Designing a minibinder against a phage head-tail adapter protein

Target, the phage head-tail adapter protein: MRLLAGLFEGVESETPYGGRAVSWNALGSVWLKPGPRHRREKSEPGGARTSETMAAEARADPRLTEDRVLRFGGADWRIRSAETVGGIAILTLERTT

Starting binder: MDEKAVAIGRELLKNADFAGKAIEQLQKIIEEAERTGNPAKALADFKKRHPLSKNTVAVMVFALAEGEDQLTDIQRELQQVIVAEFRRLDQ

In silico complex, binder last:
């Protein structure tokens, strides 16, 4: 099953007060074939932390680069890696929201 | 494929806030269409709560065109319904 995702990149800018702000630019849309998901919880003295990764495939697309974000399923997924094999982009995604 | 809608949608992707909202709205319409098997009703119901401008629909046409050879049967039917909506608004 294919999922529609929005593709975004972060753009940092300096505020008038010397701080940094991040805005998101839409680069387009990407149709994904979702793959295996892996959810990991770590127990630490300060509380539990959850990380979630997912494999996905898309048509080869030079816009699919590390640290860009795919938004789908009510969540943001950062691209951790992208490799193109035979016209297919093989993606590892990390949930950030 | 509607070339006019695709051209307009492609240009509007440069506006991140507008394009992002349009894509999120399309995602919701797709989800409802898949859930019910009724793309025309999914669009009609969405429009009751969220009127869609011609420019928003153009972004949707563009996004569906990008996935054209990968669409499910329900998504392909939705594509036809959304293209028809663009043409209605473009009159």

All structures here, and the effect of every substitution, are computed predictions rather than measurements.

Candidate 1. The binder is altered by serine in place of Asp69, and its predicted grip on the target stays about as it was. This loop aspartate forms a salt bridge with target Arg59, whereas serine has no lasting partner. Binder Ile23 gains a contact with target Gly6. The salt bridge appears dispensable, and the starting design is retained.

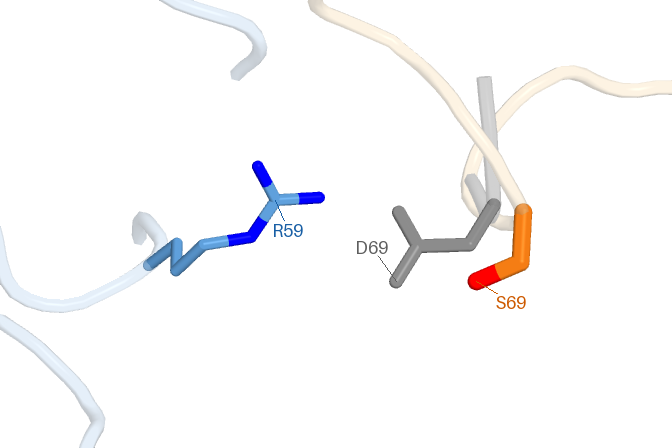
Serine (orange) in place of binder Asp69 (gray), with target Arg59 in blue. Here and below, any dashes link polar atoms that lie close in one sampled model; only those that persist from model to model count as bonds in the text.

Candidate 2. The variant with serine in place of Ala16 has a far tighter predicted grip than before. In helix 2, alanine simply rests against target Asn25 and Ala26. Serine stays against Asn25 and hydrogen bonds to it and to the backbone of Ala26, so a small hydroxyl side chain seems well suited to this strand. Elsewhere, binder Ile23 settles on target Gly28 and Ser29, binder Leu13 leaves Gly28, and binder Glu68 forms a salt bridge with target Arg59. Ser16 is carried forward.

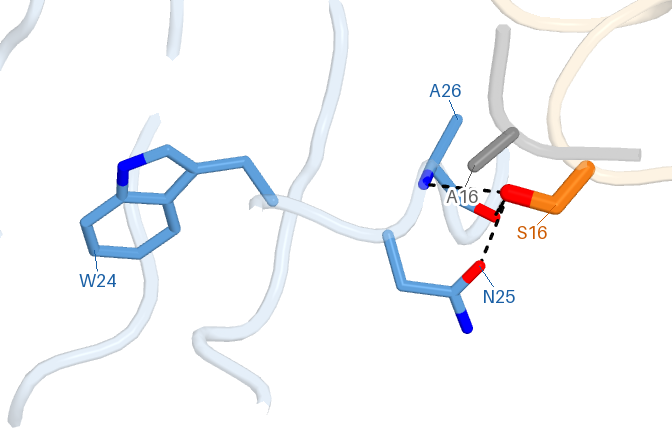
Serine in place of binder Ala16, with target Trp24, Asn25 and Ala26.

Candidate 3. On this prediction, methionine in place of Leu26 would make binding weaker. Either side chain reaches from helix 2 to target Leu4, but with methionine, binder Gln27 stops packing there, while binder Ile23 picks up target Gly6. Branched leucine may fit this spot better than flexible methionine. Leu26 stays.

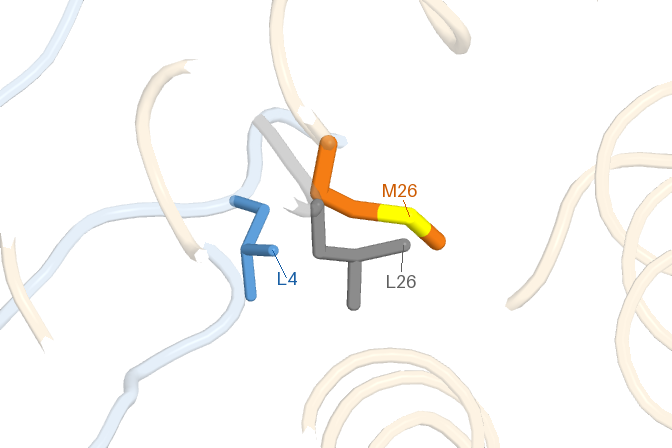
Methionine in place of binder Leu26, with target Leu4.

Candidate 4. Once tryptophan stands in place of Leu71, the binder is expected to grip far more loosely than the best design so far. The loop leucine lies against target Trp31, which the new ring only grazes, and the salt bridge from binder Glu68 to target Arg59 disappears. Extra hydrophobic surface probably offers little when its shape keeps it from its partner. Leu71 is kept.

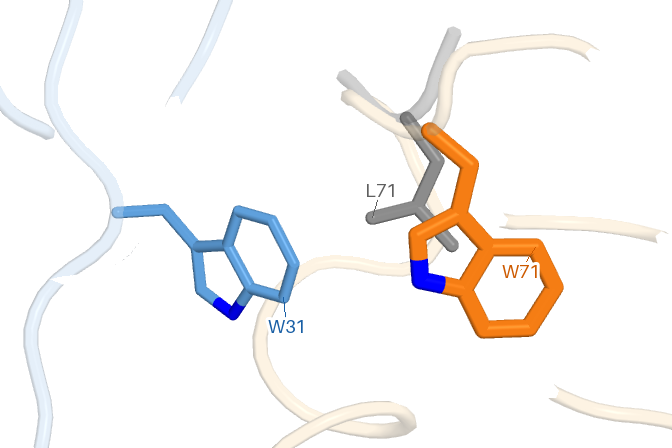
Tryptophan in place of binder Leu71, with target Trp31.

Candidate 5. The binder receives histidine in place of Gln75, and its modelled grip is thereby greatly loosened. From helix 5, glutamine packs against target Trp31 and hydrogen bonds to the backbone of target Arg2. Histidine keeps only the packing, perhaps because its ring cannot put a polar atom where the amide does. Binder Gln70 also leaves target Arg2, and binder Glu68 loses target Arg59. The substitution is dropped.

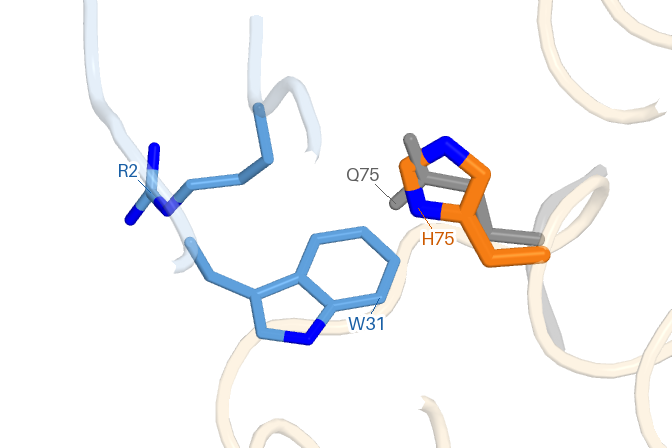
Histidine in place of binder Gln75, with target Arg2 and Trp31.

Candidate 6. With phenylalanine in place of Gln75, the predicted grip is far looser than before. The model cannot place this binder with confidence, so there are no new contacts to interpret. A phenyl ring cannot supply glutamine's hydrogen bond to the backbone of target Arg2, which is a plausible cause. Gln75 remains.

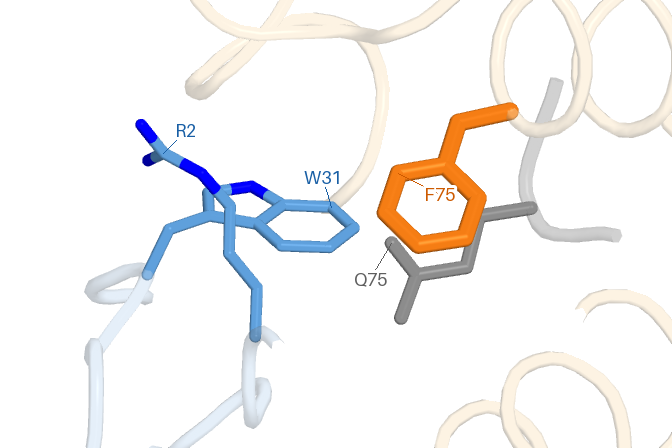
Phenylalanine in place of binder Gln75, with target Arg2 and Trp31.

Candidate 7. By this calculation, tyrosine in place of Ser16 would make binding much weaker. Serine's hydrogen bonds to target Asn25 and Ala26 give way to contacts with target Phe8, Trp24 and Arg71, including a hydrogen bond to the arginine. The binder shifts: its Ile23 moves from target Gly28 and Ser29 to Leu4, and its Gln27 loses the backbone of target Arg71. The large ring seems to win its contacts by displacing the rest of the interface, and Ser16 stays.

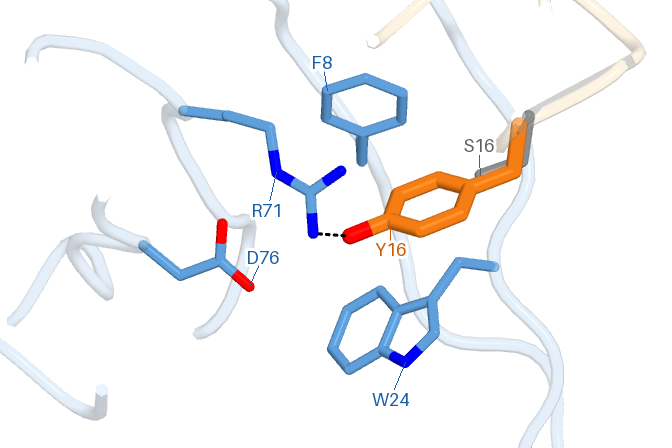
Tyrosine in place of binder Ser16, with the old binder laid onto the new pose and target Phe8, Trp24, Arg71 and Asp76 drawn.

Candidate 8. Once leucine is in place of Ile30, the binder is predicted to grip more tightly than the best design so far. Isoleucine in helix 2 touches only target Leu4, while leucine reaches target Trp31 as well. Binder Leu13 also returns to target Gly28. The side chains are isomers, so the gain probably comes from shape, with leucine branching farther from the backbone. Leu30 is carried forward alongside Ser16.

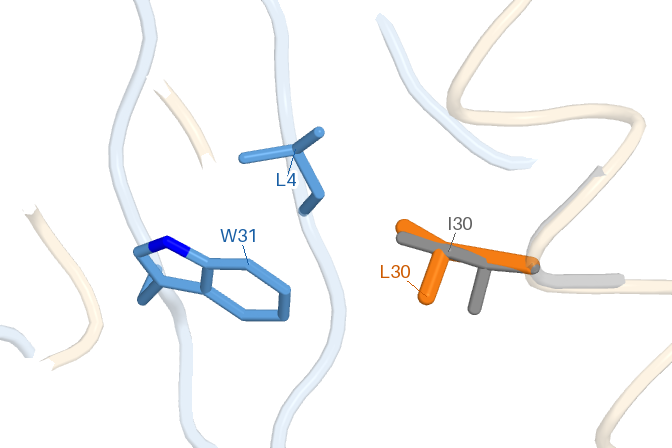
Leucine in place of binder Ile30, with target Leu4 and Trp31.

Candidate 9. This updated binder is altered by serine in place of Asp69, which leaves its computed grip essentially unchanged. In this background, neither side chain holds a stable contact with the target, so there is apparently little to gain or lose at this loop position. Asp69 is retained.

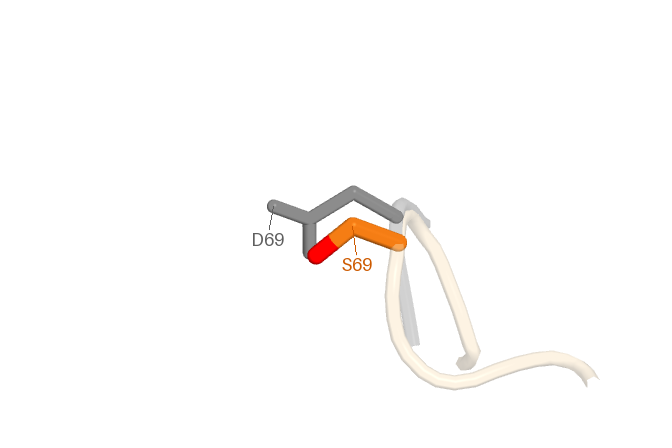
Serine in place of binder Asp69, with no target residue near enough to draw.

Candidate 10. The variant with phenylalanine in place of Leu13 has a looser predicted grip than before. Leucine in helix 1 touches target Gly28, and the ring adds target Ala26. However, binder Ile23 moves from target Gly28 and Ser29 to Leu4, and binder Gln75 comes off target Trp31. New polar contacts from binder Glu66 to target Ser29 and Arg63 apparently fail to offset that rearrangement. Leu13 stays.

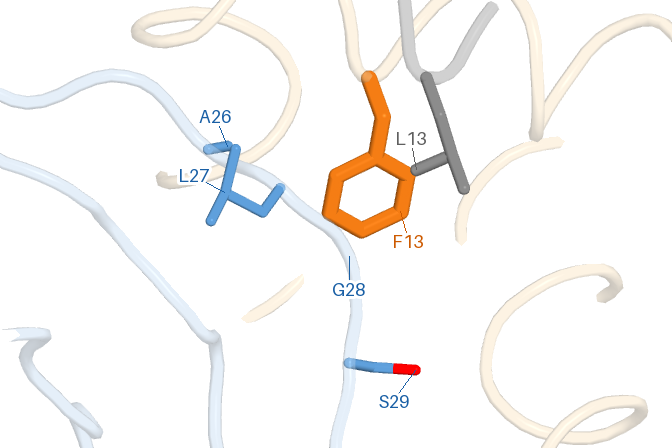
Phenylalanine in place of binder Leu13, with target Ala26, Leu27, Gly28 and Ser29.

Candidate 11. On this prediction, phenylalanine in place of Leu26 would weaken binding. The ring still meets target Leu4, and the only contact lost is a hydrogen bond from binder Glu66 to target Ser29. The contacts explain little here, although this result and that for methionine both suggest a preference for leucine's shape. Leu26 is kept.

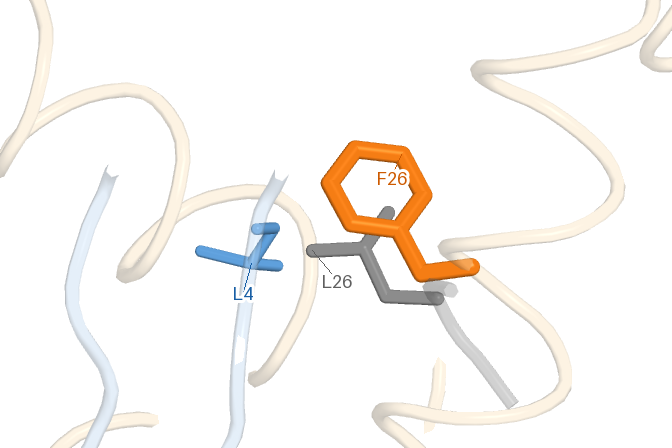
Phenylalanine in place of binder Leu26, with target Leu4.

Candidate 12. With glutamate in place of Gln27, the binder is expected to hold far more loosely than the best design so far. This helix 2 glutamine lies against target Leu4 and hydrogen bonds to the backbones of target Leu4 and Arg71. Glutamate turns instead to target Phe72 and the backbone of Gly73. An amide can donate and accept hydrogen bonds, while a carboxylate only accepts, which likely explains the switch. A new salt bridge from binder Glu24 to target Arg71 does not rescue the candidate, and Gln27 remains.

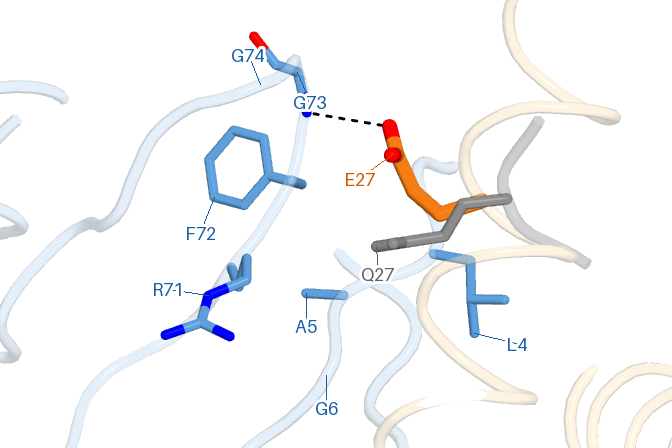
Glutamate in place of binder Gln27, with target Leu4, Ala5, Gly6, Arg71, Phe72, Gly73 and Gly74.

Candidate 13. The binder takes valine in place of Leu71, and its predicted grip is greatly loosened. Valine still touches target Trp31, but the backbone hydrogen bond of binder Ala63 slips from target Trp31 to Ser29, and binder Ile23 trades target Gly28 and Ser29 for Leu4. The shorter side chain may reach the tryptophan only when the binder shifts. The substitution is set aside.

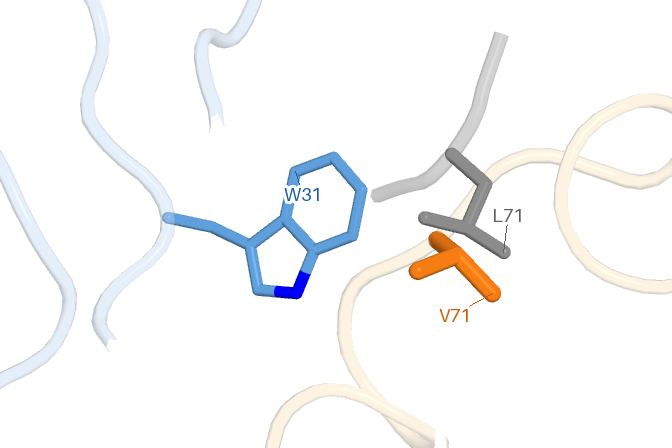
Valine in place of binder Leu71, with target Trp31.

Candidate 14. For the variant with tyrosine in place of Gln75, the modelled grip is far looser than before. Like histidine, tyrosine lies against target Trp31 but misses the backbone of target Arg2. Binder Gln70 gains a hydrogen bond to that arginine, seemingly without compensating. None of the rings tried appears able to reproduce the geometry of the amide, and Gln75 stays.

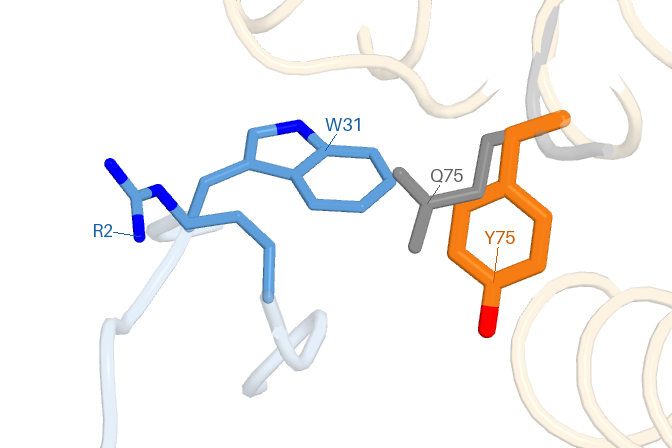
Tyrosine in place of binder Gln75, with target Arg2 and Trp31.

Candidate 15. By this calculation, aspartate in place of Thr72 would make binding stronger. The loop threonine has no persistent contact with the target, and aspartate only brushes target Met1, so the contacts do not explain the gain. Attraction to the target's positively charged amino end, or a steadier binder loop, is possible but unproven. Asp72 is carried forward with Ser16 and Leu30.

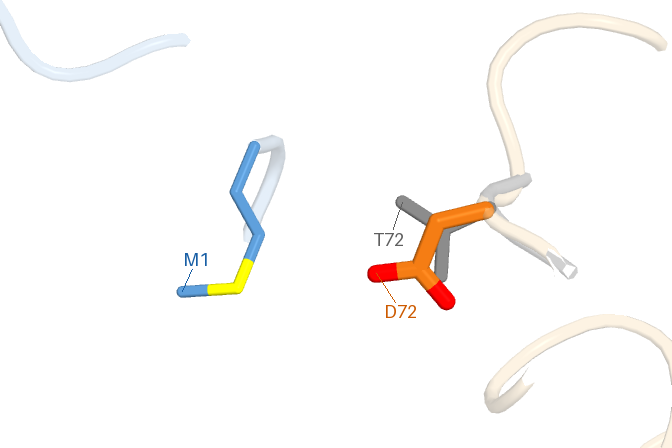
Aspartate in place of binder Thr72, with target Met1.

Candidate 16. Once glutamate is in place of Leu71, the binder is predicted to grip far more loosely than the best design so far. Leucine's contact with target Trp31 vanishes, as might be expected when a charged group is offered to a largely nonpolar ring. The disruption spreads: binder Ser16 loses its hydrogen bond to target Ala26, binder Ile23 leaves target Ser29, and binder Leu30 leaves target Leu4. Binder Glu66 gains polar contacts, apparently to little effect. Leu71 is retained.

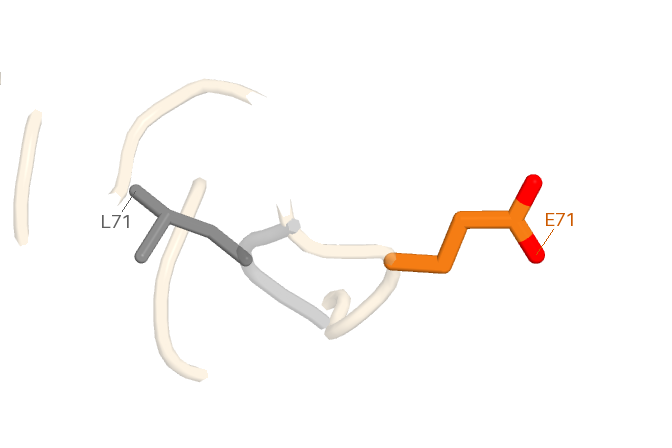
Glutamate in place of binder Leu71, with the old binder laid onto the new pose and no target residue near enough to draw.

Candidate 17. The binder is altered by arginine in place of Gln27, and its computed grip becomes much looser. Arginine rests on target Phe72 and gives up the hydrogen bonds to the backbones of target Leu4 and Arg71. As with glutamate, binder Gln75 also comes off target Trp31. Since either charge fares badly, the likelier cause is the loss of glutamine's particular length and bonding pattern. Gln27 stays.

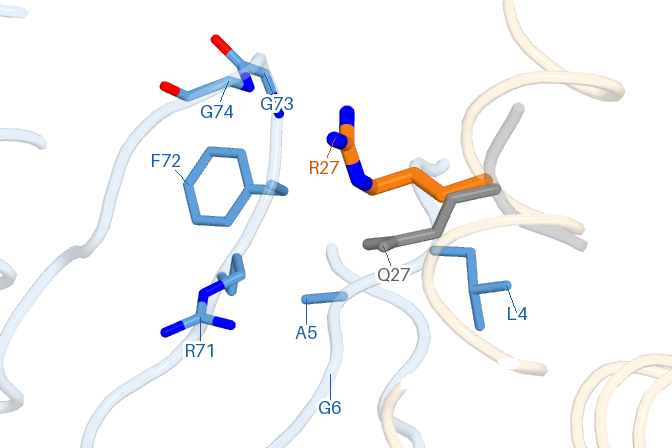
Arginine in place of binder Gln27, with target Leu4, Ala5, Gly6, Arg71, Phe72, Gly73 and Gly74.

Candidate 18. With valine in place of Ala63, the predicted grip is about as tight as before. This helix 4 position keeps its backbone hydrogen bond to target Trp31, and valine adds packing against target Leu4 and Ser29. Meanwhile, binder Gln75 leaves target Trp31, and target Arg59 exchanges a hydrogen bond with binder Glu66 for a salt bridge with binder Asp69. The gains and losses may cancel, and Ala63 is kept.

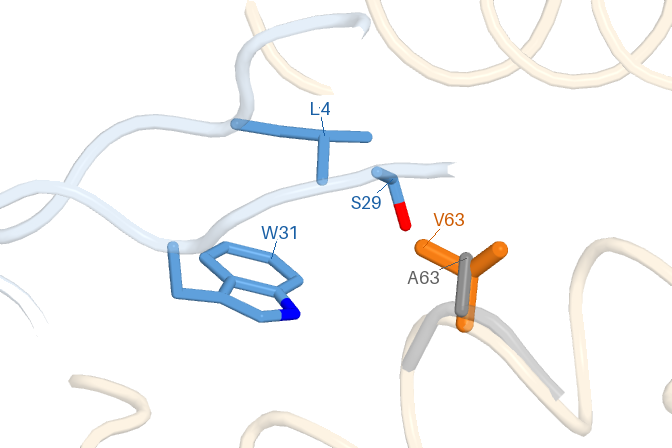
Valine in place of binder Ala63, with target Leu4, Ser29 and Trp31.

The best design overall is candidate 15, which has serine in place of Ala16, leucine in place of Ile30 and aspartate in place of Thr72. Its interface is modelled with confidence, and it is predicted to bind far better than the starting design.

Final binder: MDEKAVAIGRELLKNSDFAGKAIEQLQKILEEAERTGNPAKALADFKKRHPLSKNTVAVMVFALAEGEDQLDDIQRELQQVIVAEFRRLDQ

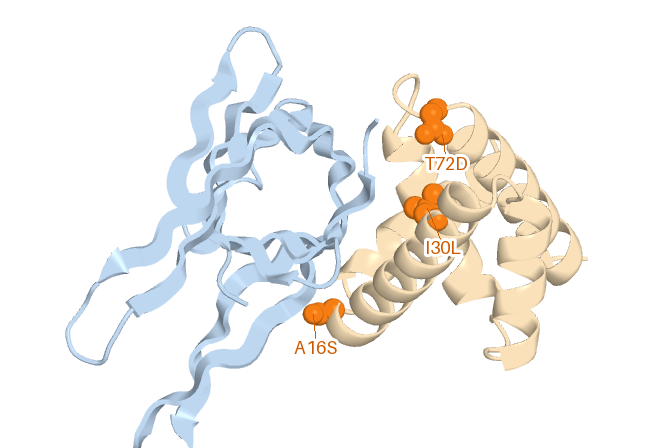
The final complex, with the target in pale blue, the binder in pale orange, and the substituted Ser16, Leu30 and Asp72 side chains as orange spheres.

The predictions favor a binder that covers target Leu4 and Trp31 with closely fitted aliphatic side chains. Leucine is the preferred residue among those tried at binder position 26, against Leu4, at position 71, against Trp31, and at position 30, where it spans them. Position 71 is especially demanding, as larger, smaller and charged replacements all fare far worse.

Around this patch, the predictions favor neutral polar side chains that hydrogen bond to the target's backbone: binder Ser16 to target Ala26, binder Gln27 to target Leu4 and Arg71, and binder Gln75 to target Arg2. Aspartate is favored at binder position 72 for reasons that remain unclear, while position 69 tolerates serine and position 63 tolerates valine.

On these predictions, the choices to avoid in the binder are aromatic rings at positions 13, 16, 26, 71 and 75, methionine at 26, and charge at 27 or 71. New contacts and peripheral salt bridges appear to count for little when the leucine packing or the hydrogen bonds to the target's backbone are disturbed.